Biochemist: How does a small helical protein grip a surface that mixes exposed aromatic rings with charged side chains? That is the problem posed by this target, a DUF6922 domain-containing protein from Flavobacteriaceae.

The target sequence is: MAKAINISEVFPKQAFWDMDCSRLSIERDKAIIIPRVLMTTNEASFSKDIAIVESVYNTNEIYSTLKETKERISNNVCRMVSKRYKKPTFLRYKF

The starting minibinder is: NKKLSKRELAIKAFKRVVREKLGEEAENYEEYQEAIEMLESRSPESIKEDKIEYFLGFLAKLALNIAKNKYSVKDLKKKLRKAFEELVKENENQ

Here is the predicted structure of the unmutated complex.
Amino acid sequence: MAKAINISEVFPKQAFWDMDCSRLSIERDKAIIIPRVLMTTNEASFSKDIAIVESVYNTNEIYSTLKETKERISNNVCRMVSKRYKKPTFLRYKF
Amino acid sequence: NKKLSKRELAIKAFKRVVREKLGEEAENYEEYQEAIEMLESRSPESIKEDKIEYFLGFLAKLALNIAKNKYSVKDLKKKLRKAFEELVKENENQ
Repeated sequence: MAKAINISEVFPKQAFWDMDCSRLSIERDKAIIIPRVLMTTNEASFSKDIAIVESVYNTNEIYSTLKETKERISNNVCRMVSKRYKKPTFLRYKF
Repeated sequence: NKKLSKRELAIKAFKRVVREKLGEEAENYEEYQEAIEMLESRSPESIKEDKIEYFLGFLAKLALNIAKNKYSVKDLKKKLRKAFEELVKENENQ
């Protein structure tokens, strides 16, 4: 039963500092969960952090969610995800 | 009115620690500007007391990324907590 996933046991609790993660749903709230897990990643930790997300979501869900989410993720994360999935690069900040 | 929320004080602590560790030039880094825009684009609502440590941990990871892993997240969190507590005390005293 994939729906028995405890969000606080799978994902870092500090990513959800402004909400009660016990109220989050894997199916309903991917637009929050996916970007929050990746928000603090970097080149050194990306393989580990993206693997956590991939344990719950497929690659199409991850990519499309990051393109459309209202959560602000870094341009570096956008580049790393796009490169990993061999998809067109998108950016969230203009410099 | 000079009173700041715990969230605003934690962000101020973050700015202070980044400047201390990397100098004022760090404020021109893309990663710093992205972090500040993300942090300040949220509602000005206060953080619940039991979430403050989570937020400081989150800020420590952002600072680590700006510093290109030069410091430990544990040490950055310690400095953030100290700066945060000092700012809370100052905010209470006006």

Structural biologist: Rings need nonpolar cover, while charges that lose their water need partners. The binder's third helix faces target Arg72, Tyr93 and Phe95, and its fourth runs past target Trp17, Met39 and Thr40. Every structure and outcome here is predicted, and no binding has been measured. Each design is compared with the parent sequence, meaning the best so far.

Biochemist: What does Y54F/K61R/L62M do to the fourth helix?

Structural biologist: The design is expected to be a weaker binder. In the parent sequence, binder Tyr54 lies against target Lys13, Gln14 and Trp17, while binder Lys61 and Leu62 meet target Thr40. The substitutions are conservative, but the model cannot place this binder reliably, so the cause stays open.

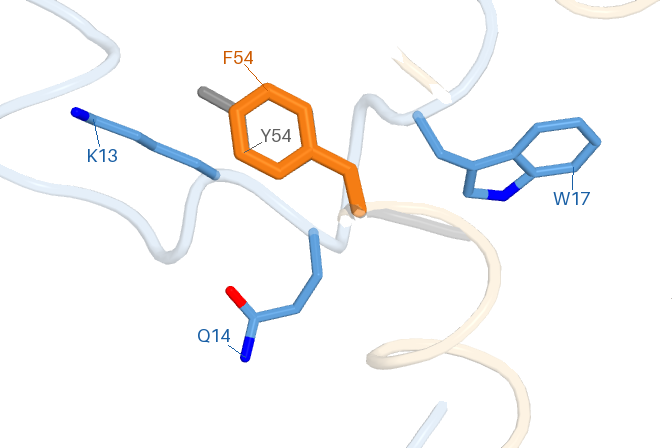
Y54F beside target Lys13, Gln14 and Trp17, with the old side chain gray, the new one orange and target residues blue. Throughout, dashed lines are the polar contacts of just the one model drawn; the text goes by what most predictions agree on, which may be fewer bonds.

Biochemist: And E34R/E37A/F58Y?

Structural biologist: By the model, it is far less likely to bind. It reverses the charge of binder Glu34, which hydrogen-bonds to the backbone of target Asn75, removes binder Glu37's salt bridge with target Arg72, and adds a hydroxyl to the ring against target Trp17. No dependable pose emerges to separate these effects.

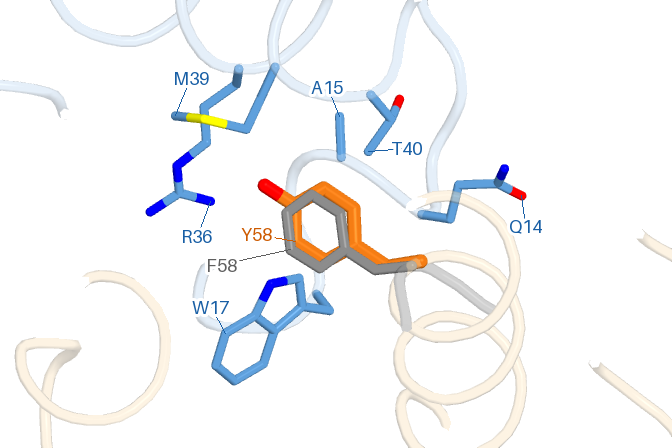
F58Y near target Trp17, Met39 and Thr40.

Biochemist: How does Q33M/N65G fare?

Structural biologist: A much weaker binder is expected, again with an uncertain pose. Binder Gln33 originally touches target Phe95, and binder Asn65 hydrogen-bonds to target Asn42 and the backbone of target Thr40 and Thr41. Glycine has no side chain for those bonds, which may contribute.

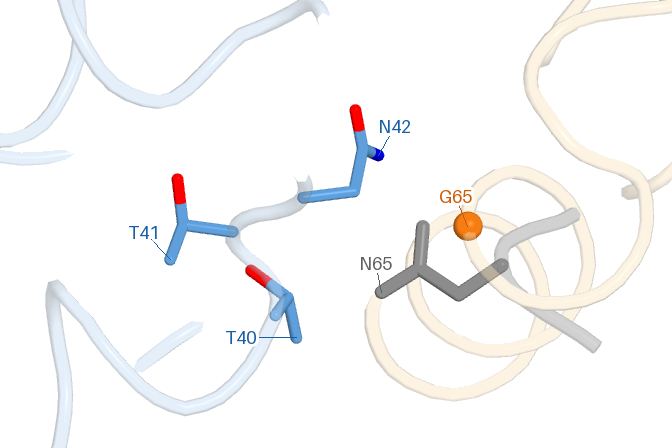
N65G beside target Thr40, Thr41 and Asn42.

Biochemist: What about F55M/G57E/L64E, all in the fourth helix?

Structural biologist: This design is more likely to bind, by the model, and becomes the parent sequence. Binder Met55 keeps phenylalanine's contact with target Trp17. Binder Glu57 rests against target Gln14, which glycine hardly reached, and binder Glu64 grazes target Asn42. Elsewhere, binder Arg7 gains a salt bridge with target Asp18, though binder Asn69 loses its bond to target Asn42. Glutamate suits a helix better than glycine does, but the credit belongs to the whole set.

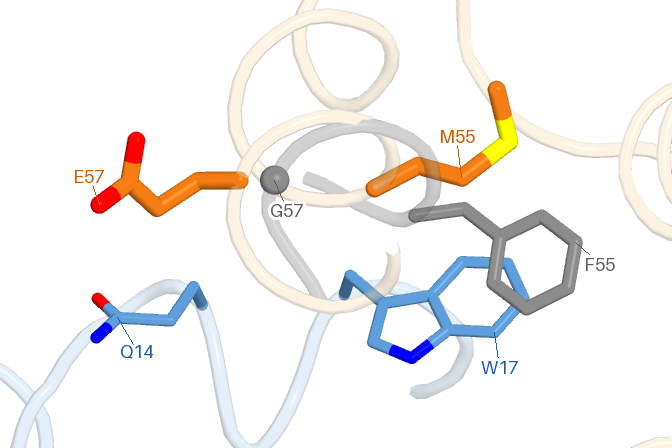
F55M and G57E with target Gln14 and Trp17.

Biochemist: Where does E34S/F58L leave things?

Structural biologist: It is expected to be a far weaker binder. Binder Glu34 spans target Ser74, Asn75, Tyr93 and Phe95, whereas serine reaches only Tyr93. Leucine at binder position 58 keeps target Trp17 and Met39 but gives up Gln14, Ala15 and Thr40. Both smaller side chains seem to leave surface uncovered.

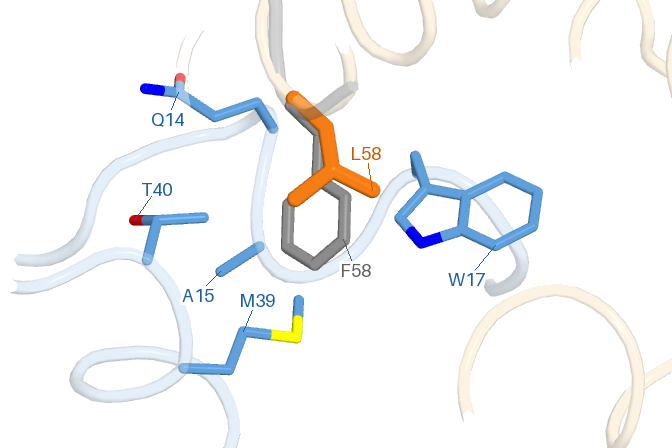
F58L among target Gln14, Ala15, Trp17, Met39 and Thr40.

Biochemist: And K61T alone?

Structural biologist: The model makes it less likely to bind. Threonine touches target Thr40, as lysine did, so the local contacts explain little. Farther off, binder Arg7 leaves target Trp17 and Asp18. Threonine's branched side chain may sit less comfortably in the helix.

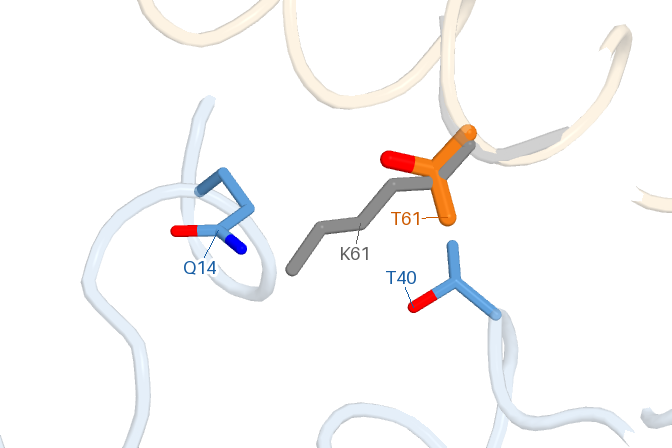
K61T near target Gln14 and Thr40.

Biochemist: What comes of Q33Y/M55T?

Structural biologist: The expectation is a much weaker binder. Tyrosine at binder position 33 loses glutamine's contact with target Phe95, so offering a ring does not guarantee stacking. Binder Thr55 still meets target Trp17, though it has less nonpolar surface to offer than methionine. Either substitution could be responsible.

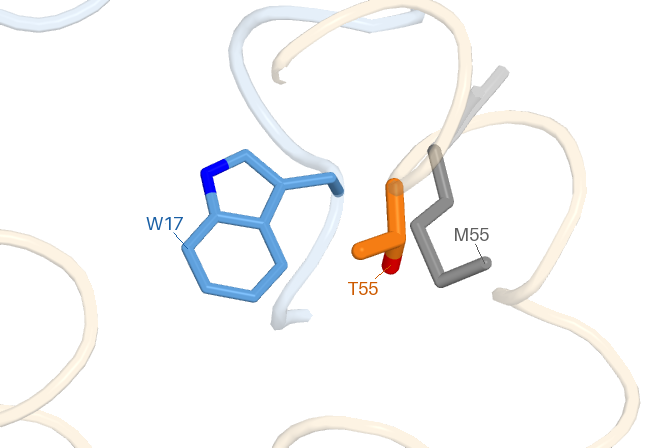
M55T beside target Trp17.

Biochemist: E37D shortens a third-helix side chain by one carbon. What follows?

Structural biologist: The design is far more likely to bind, by the model, and is the new parent sequence. Aspartate keeps the salt bridge with target Arg72 and adds a hydrogen bond to target Tyr93, while binder Met38 gains target Ile73 and Ser74. The shorter acid plausibly lets the helix settle closer. Binder Arg7 loses its target contacts here too, so they appear dispensable.

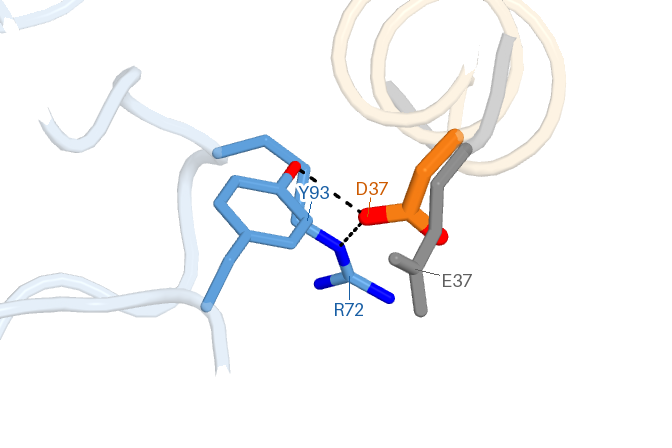
E37D with target Arg72 and Tyr93.

Biochemist: What happens with S41A/Y54G?

Structural biologist: It is expected to be a stronger binder, and both substitutions carry forward. Binder Ala41 lies against target Arg72, as serine did. At binder position 54, tyrosine's packing gives way to a hydrogen bond from the glycine backbone to target Gln14, and binder Lys51 gains target Asp18. Removing the ring may allow a closer approach, though alanine's preference for helices could also help.

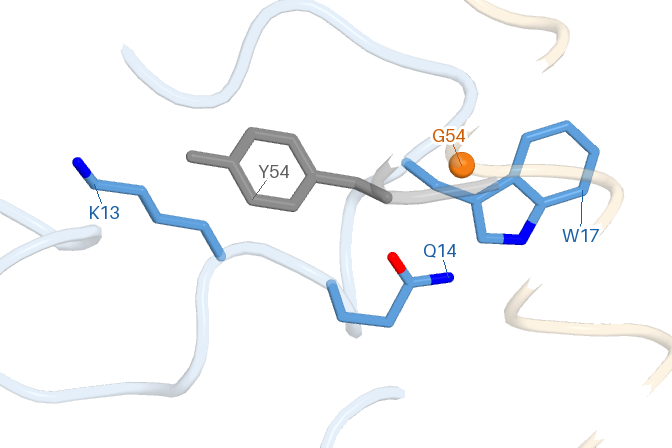
Y54G near target Lys13, Gln14 and Trp17.

Biochemist: And D37E/A41V?

Structural biologist: Binding is much less likely, by the model. Binder Glu37 keeps contact with target Tyr93 but loses the hydrogen bond and the salt bridge with target Arg72. Binder Val41 also parts from Arg72. This fits the earlier preference for aspartate, although valine's bulk may add to the cost.

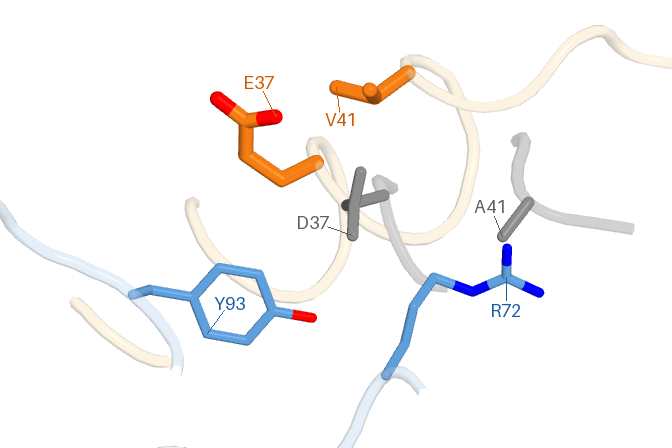
D37E and A41V with target Arg72 and Tyr93.

Biochemist: What about lysines at those positions, D37K/A41K?

Structural biologist: That is expected to be a far weaker binder. Binder Lys37 puts a positive charge beside target Arg72, and binder Lys41 finds no stable partner. Binder Glu34 now pairs with Arg72, abandoning target Ser74 and Asn75. Repulsion probably disrupts the whole patch.

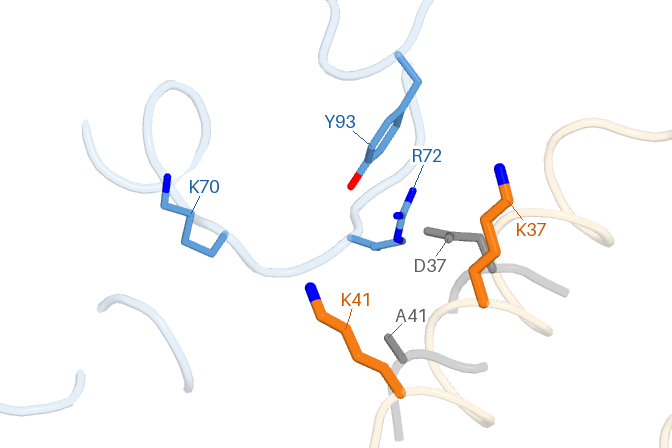
D37K and A41K near target Lys70, Arg72 and Tyr93.

Biochemist: How does E34H/R42S/F58W compare?

Structural biologist: The model rates it far less likely to bind. Binder His34 hydrogen-bonds to target Tyr93 but loses Asn75 and Phe95. In the binder's connecting loop, replacing Arg42 with serine removes salt bridges with target Asp18 and Glu71. Binder Trp58 keeps phenylalanine's partners and adds target Gln14. The new contacts apparently cannot repay the losses.

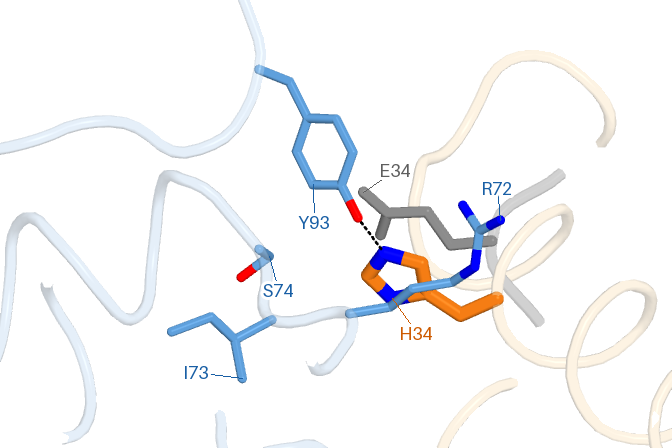
E34H near target Arg72, Ile73, Ser74 and Tyr93, with the old binder laid onto the new pose.

Biochemist: And E34L/L39I, in the third helix?

Structural biologist: A much weaker binder is expected. Binder Leu34 trades glutamate's partners for target Met39, Arg72 and Ile73, while binder Ile39 gains a contact with target Trp17. Leucine's side chain cannot hydrogen-bond to the backbone of target Asn75, which may matter more than the added nonpolar packing.

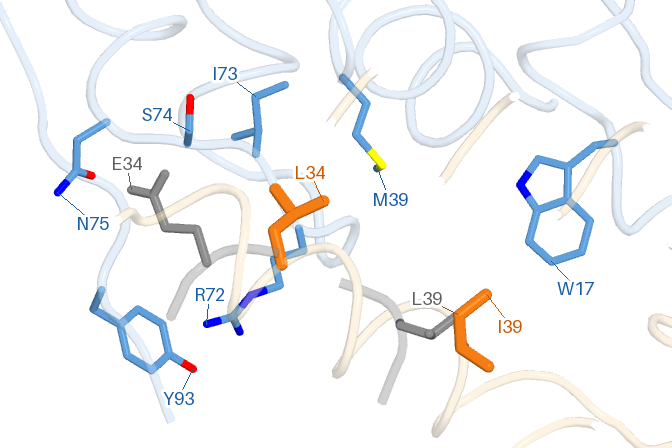
E34L and L39I near target Trp17, Met39, Arg72, Ile73 and Tyr93.

Biochemist: What does E34R/D37L/N65H give?

Structural biologist: By the model, a design far less likely to bind, with no trustworthy pose. It removes both binder acids facing the target's Arg72 and Tyr93 patch, and replaces the amide bonded to target Thr40, Thr41 and Asn42. Their separate costs cannot be told apart.

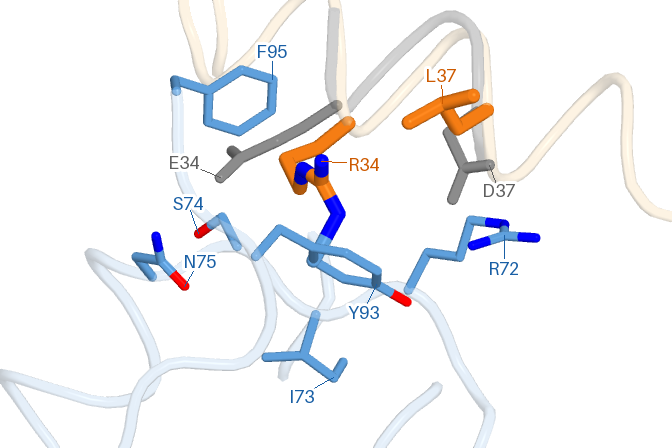
E34R and D37L near target Arg72, Asn75, Tyr93 and Phe95.

Biochemist: How about R42N/E57T/N65P?

Structural biologist: It is expected to be a far weaker binder. Binder Asn42 touches target Met39 but lacks arginine's salt bridges and its contact with target Trp17. Binder Thr57 still meets target Gln14. Proline at binder position 65 loses asparagine's hydrogen bonds and may distort the helix.

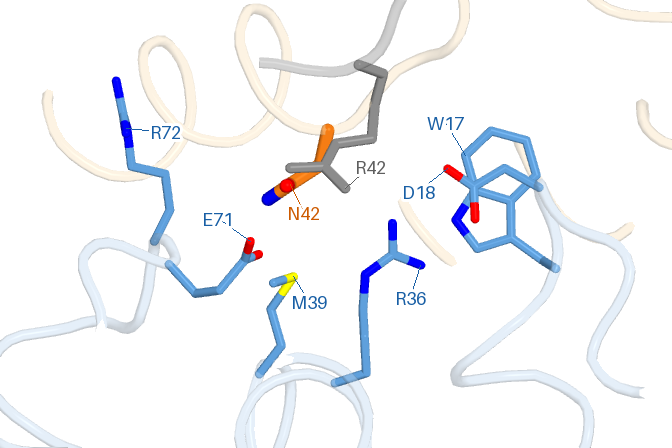
R42N among target Trp17, Asp18, Met39 and Glu71.

Biochemist: And F58W by itself?

Structural biologist: Binding becomes less likely, by the model. Tryptophan meets target Trp17, Met39 and Thr40, just as phenylalanine does. However, binder Gly54 loses its bond to target Gln14, and binder Arg42 its salt bridge with target Glu71. The larger ring may nudge its neighbors out of place.

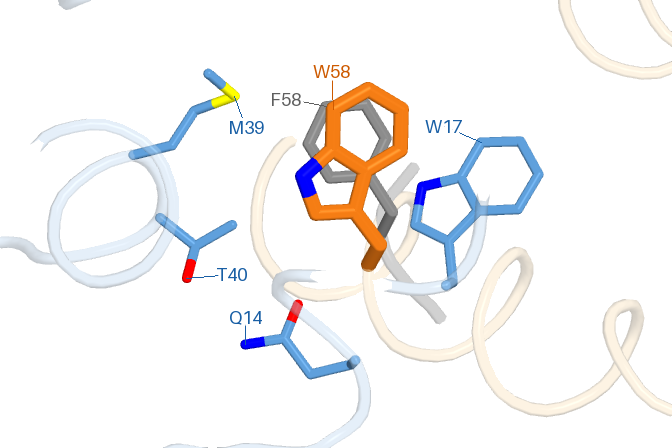
F58W with target Trp17, Met39 and Thr40.

Biochemist: What is the effect of K51Y/G54S in the fourth helix?

Structural biologist: The design is expected to be a weaker binder. Binder Tyr51 keeps lysine's contacts with target Trp17 and Asp18, but offers that aspartate no positive charge. Binder Ser54 touches target Gln14 and Trp17 without glycine's backbone hydrogen bond. Either loss might account for it.

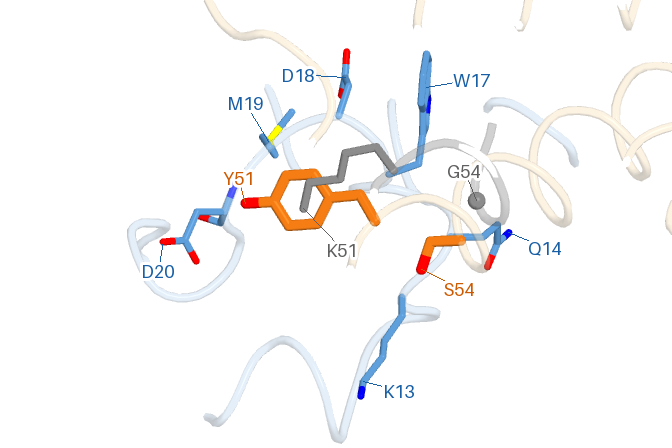
K51Y and G54S near target Gln14, Trp17 and Asp18.

Biochemist: And E30I/M38Y in the third?

Structural biologist: The model finds it much less likely to bind. Binder Ile30 loses glutamate's contact with target Phe95. Binder Tyr38 keeps target Met39 and Arg72 but exchanges Ile73 and Ser74 for Arg36. A rigid ring may follow this surface less well than flexible methionine, though the substitutions are not separated.

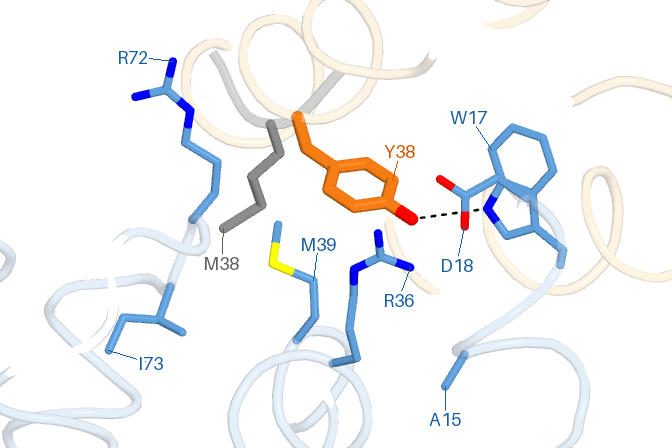
M38Y among target Arg36, Met39, Arg72 and Ile73.

Biochemist: What about E34T/F58Y?

Structural biologist: A far weaker binder is expected. Binder Thr34 keeps target Ser74 and Tyr93 but loses Asn75 and Phe95, and binder Asp37 loses its salt bridge with target Arg72. Binder Tyr58 adds target Gln14 and Ala15, so wider contact there does not rescue the design.

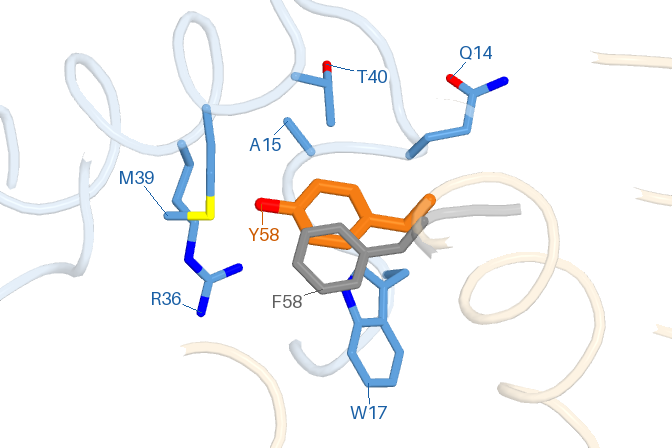
F58Y among target Gln14, Ala15, Trp17, Met39 and Thr40.

Biochemist: Which design comes out best overall?

Structural biologist: The one carrying E37D/S41A/Y54G/F55M/G57E/L64E. It has a confidently predicted interface and is expected to be a much stronger binder than the starting design.

Its sequence is: NKKLSKRELAIKAFKRVVREKLGEEAENYEEYQEAIDMLEARSPESIKEDKIEGMLEFLAKLAENIAKNKYSVKDLKKKLRKAFEELVKENENQ

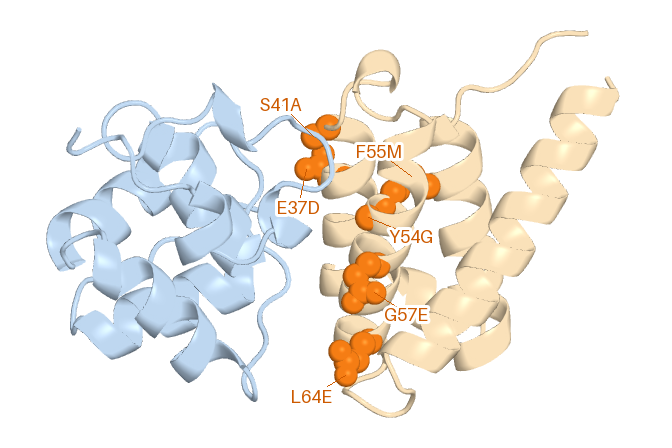
The whole final complex, with the target pale blue, the binder pale orange and side chains that differ from the start as orange spheres.

Biochemist: So what does this target want from a binder?

Structural biologist: The predictions favor precisely placed acids on the third helix. The clearest case is binder Asp37, which engages both target Arg72 and Tyr93. Binder Glu34 reaches the backbone of target Asn75, and every design replacing it fares much worse, though always alongside other substitutions. Flexible Met38 and small Ala41 complete that side of the binder.

Around target Trp17, they favor binder Phe58 and Met55 for nonpolar cover, with Gly54 and Glu57 meeting target Gln14. Binder Arg42 answers target Asp18 and Glu71, while binder Lys61 and Leu62 rest on target Thr40 and binder Asn65 bonds to the backbone there.

Among single substitutions, the predictions disfavor tryptophan at binder position 58 and threonine at 61. The combined ones suggest avoiding positive charge or extra bulk at binder positions 37 and 41, and giving up the polar side chains at 34, 42 or 65.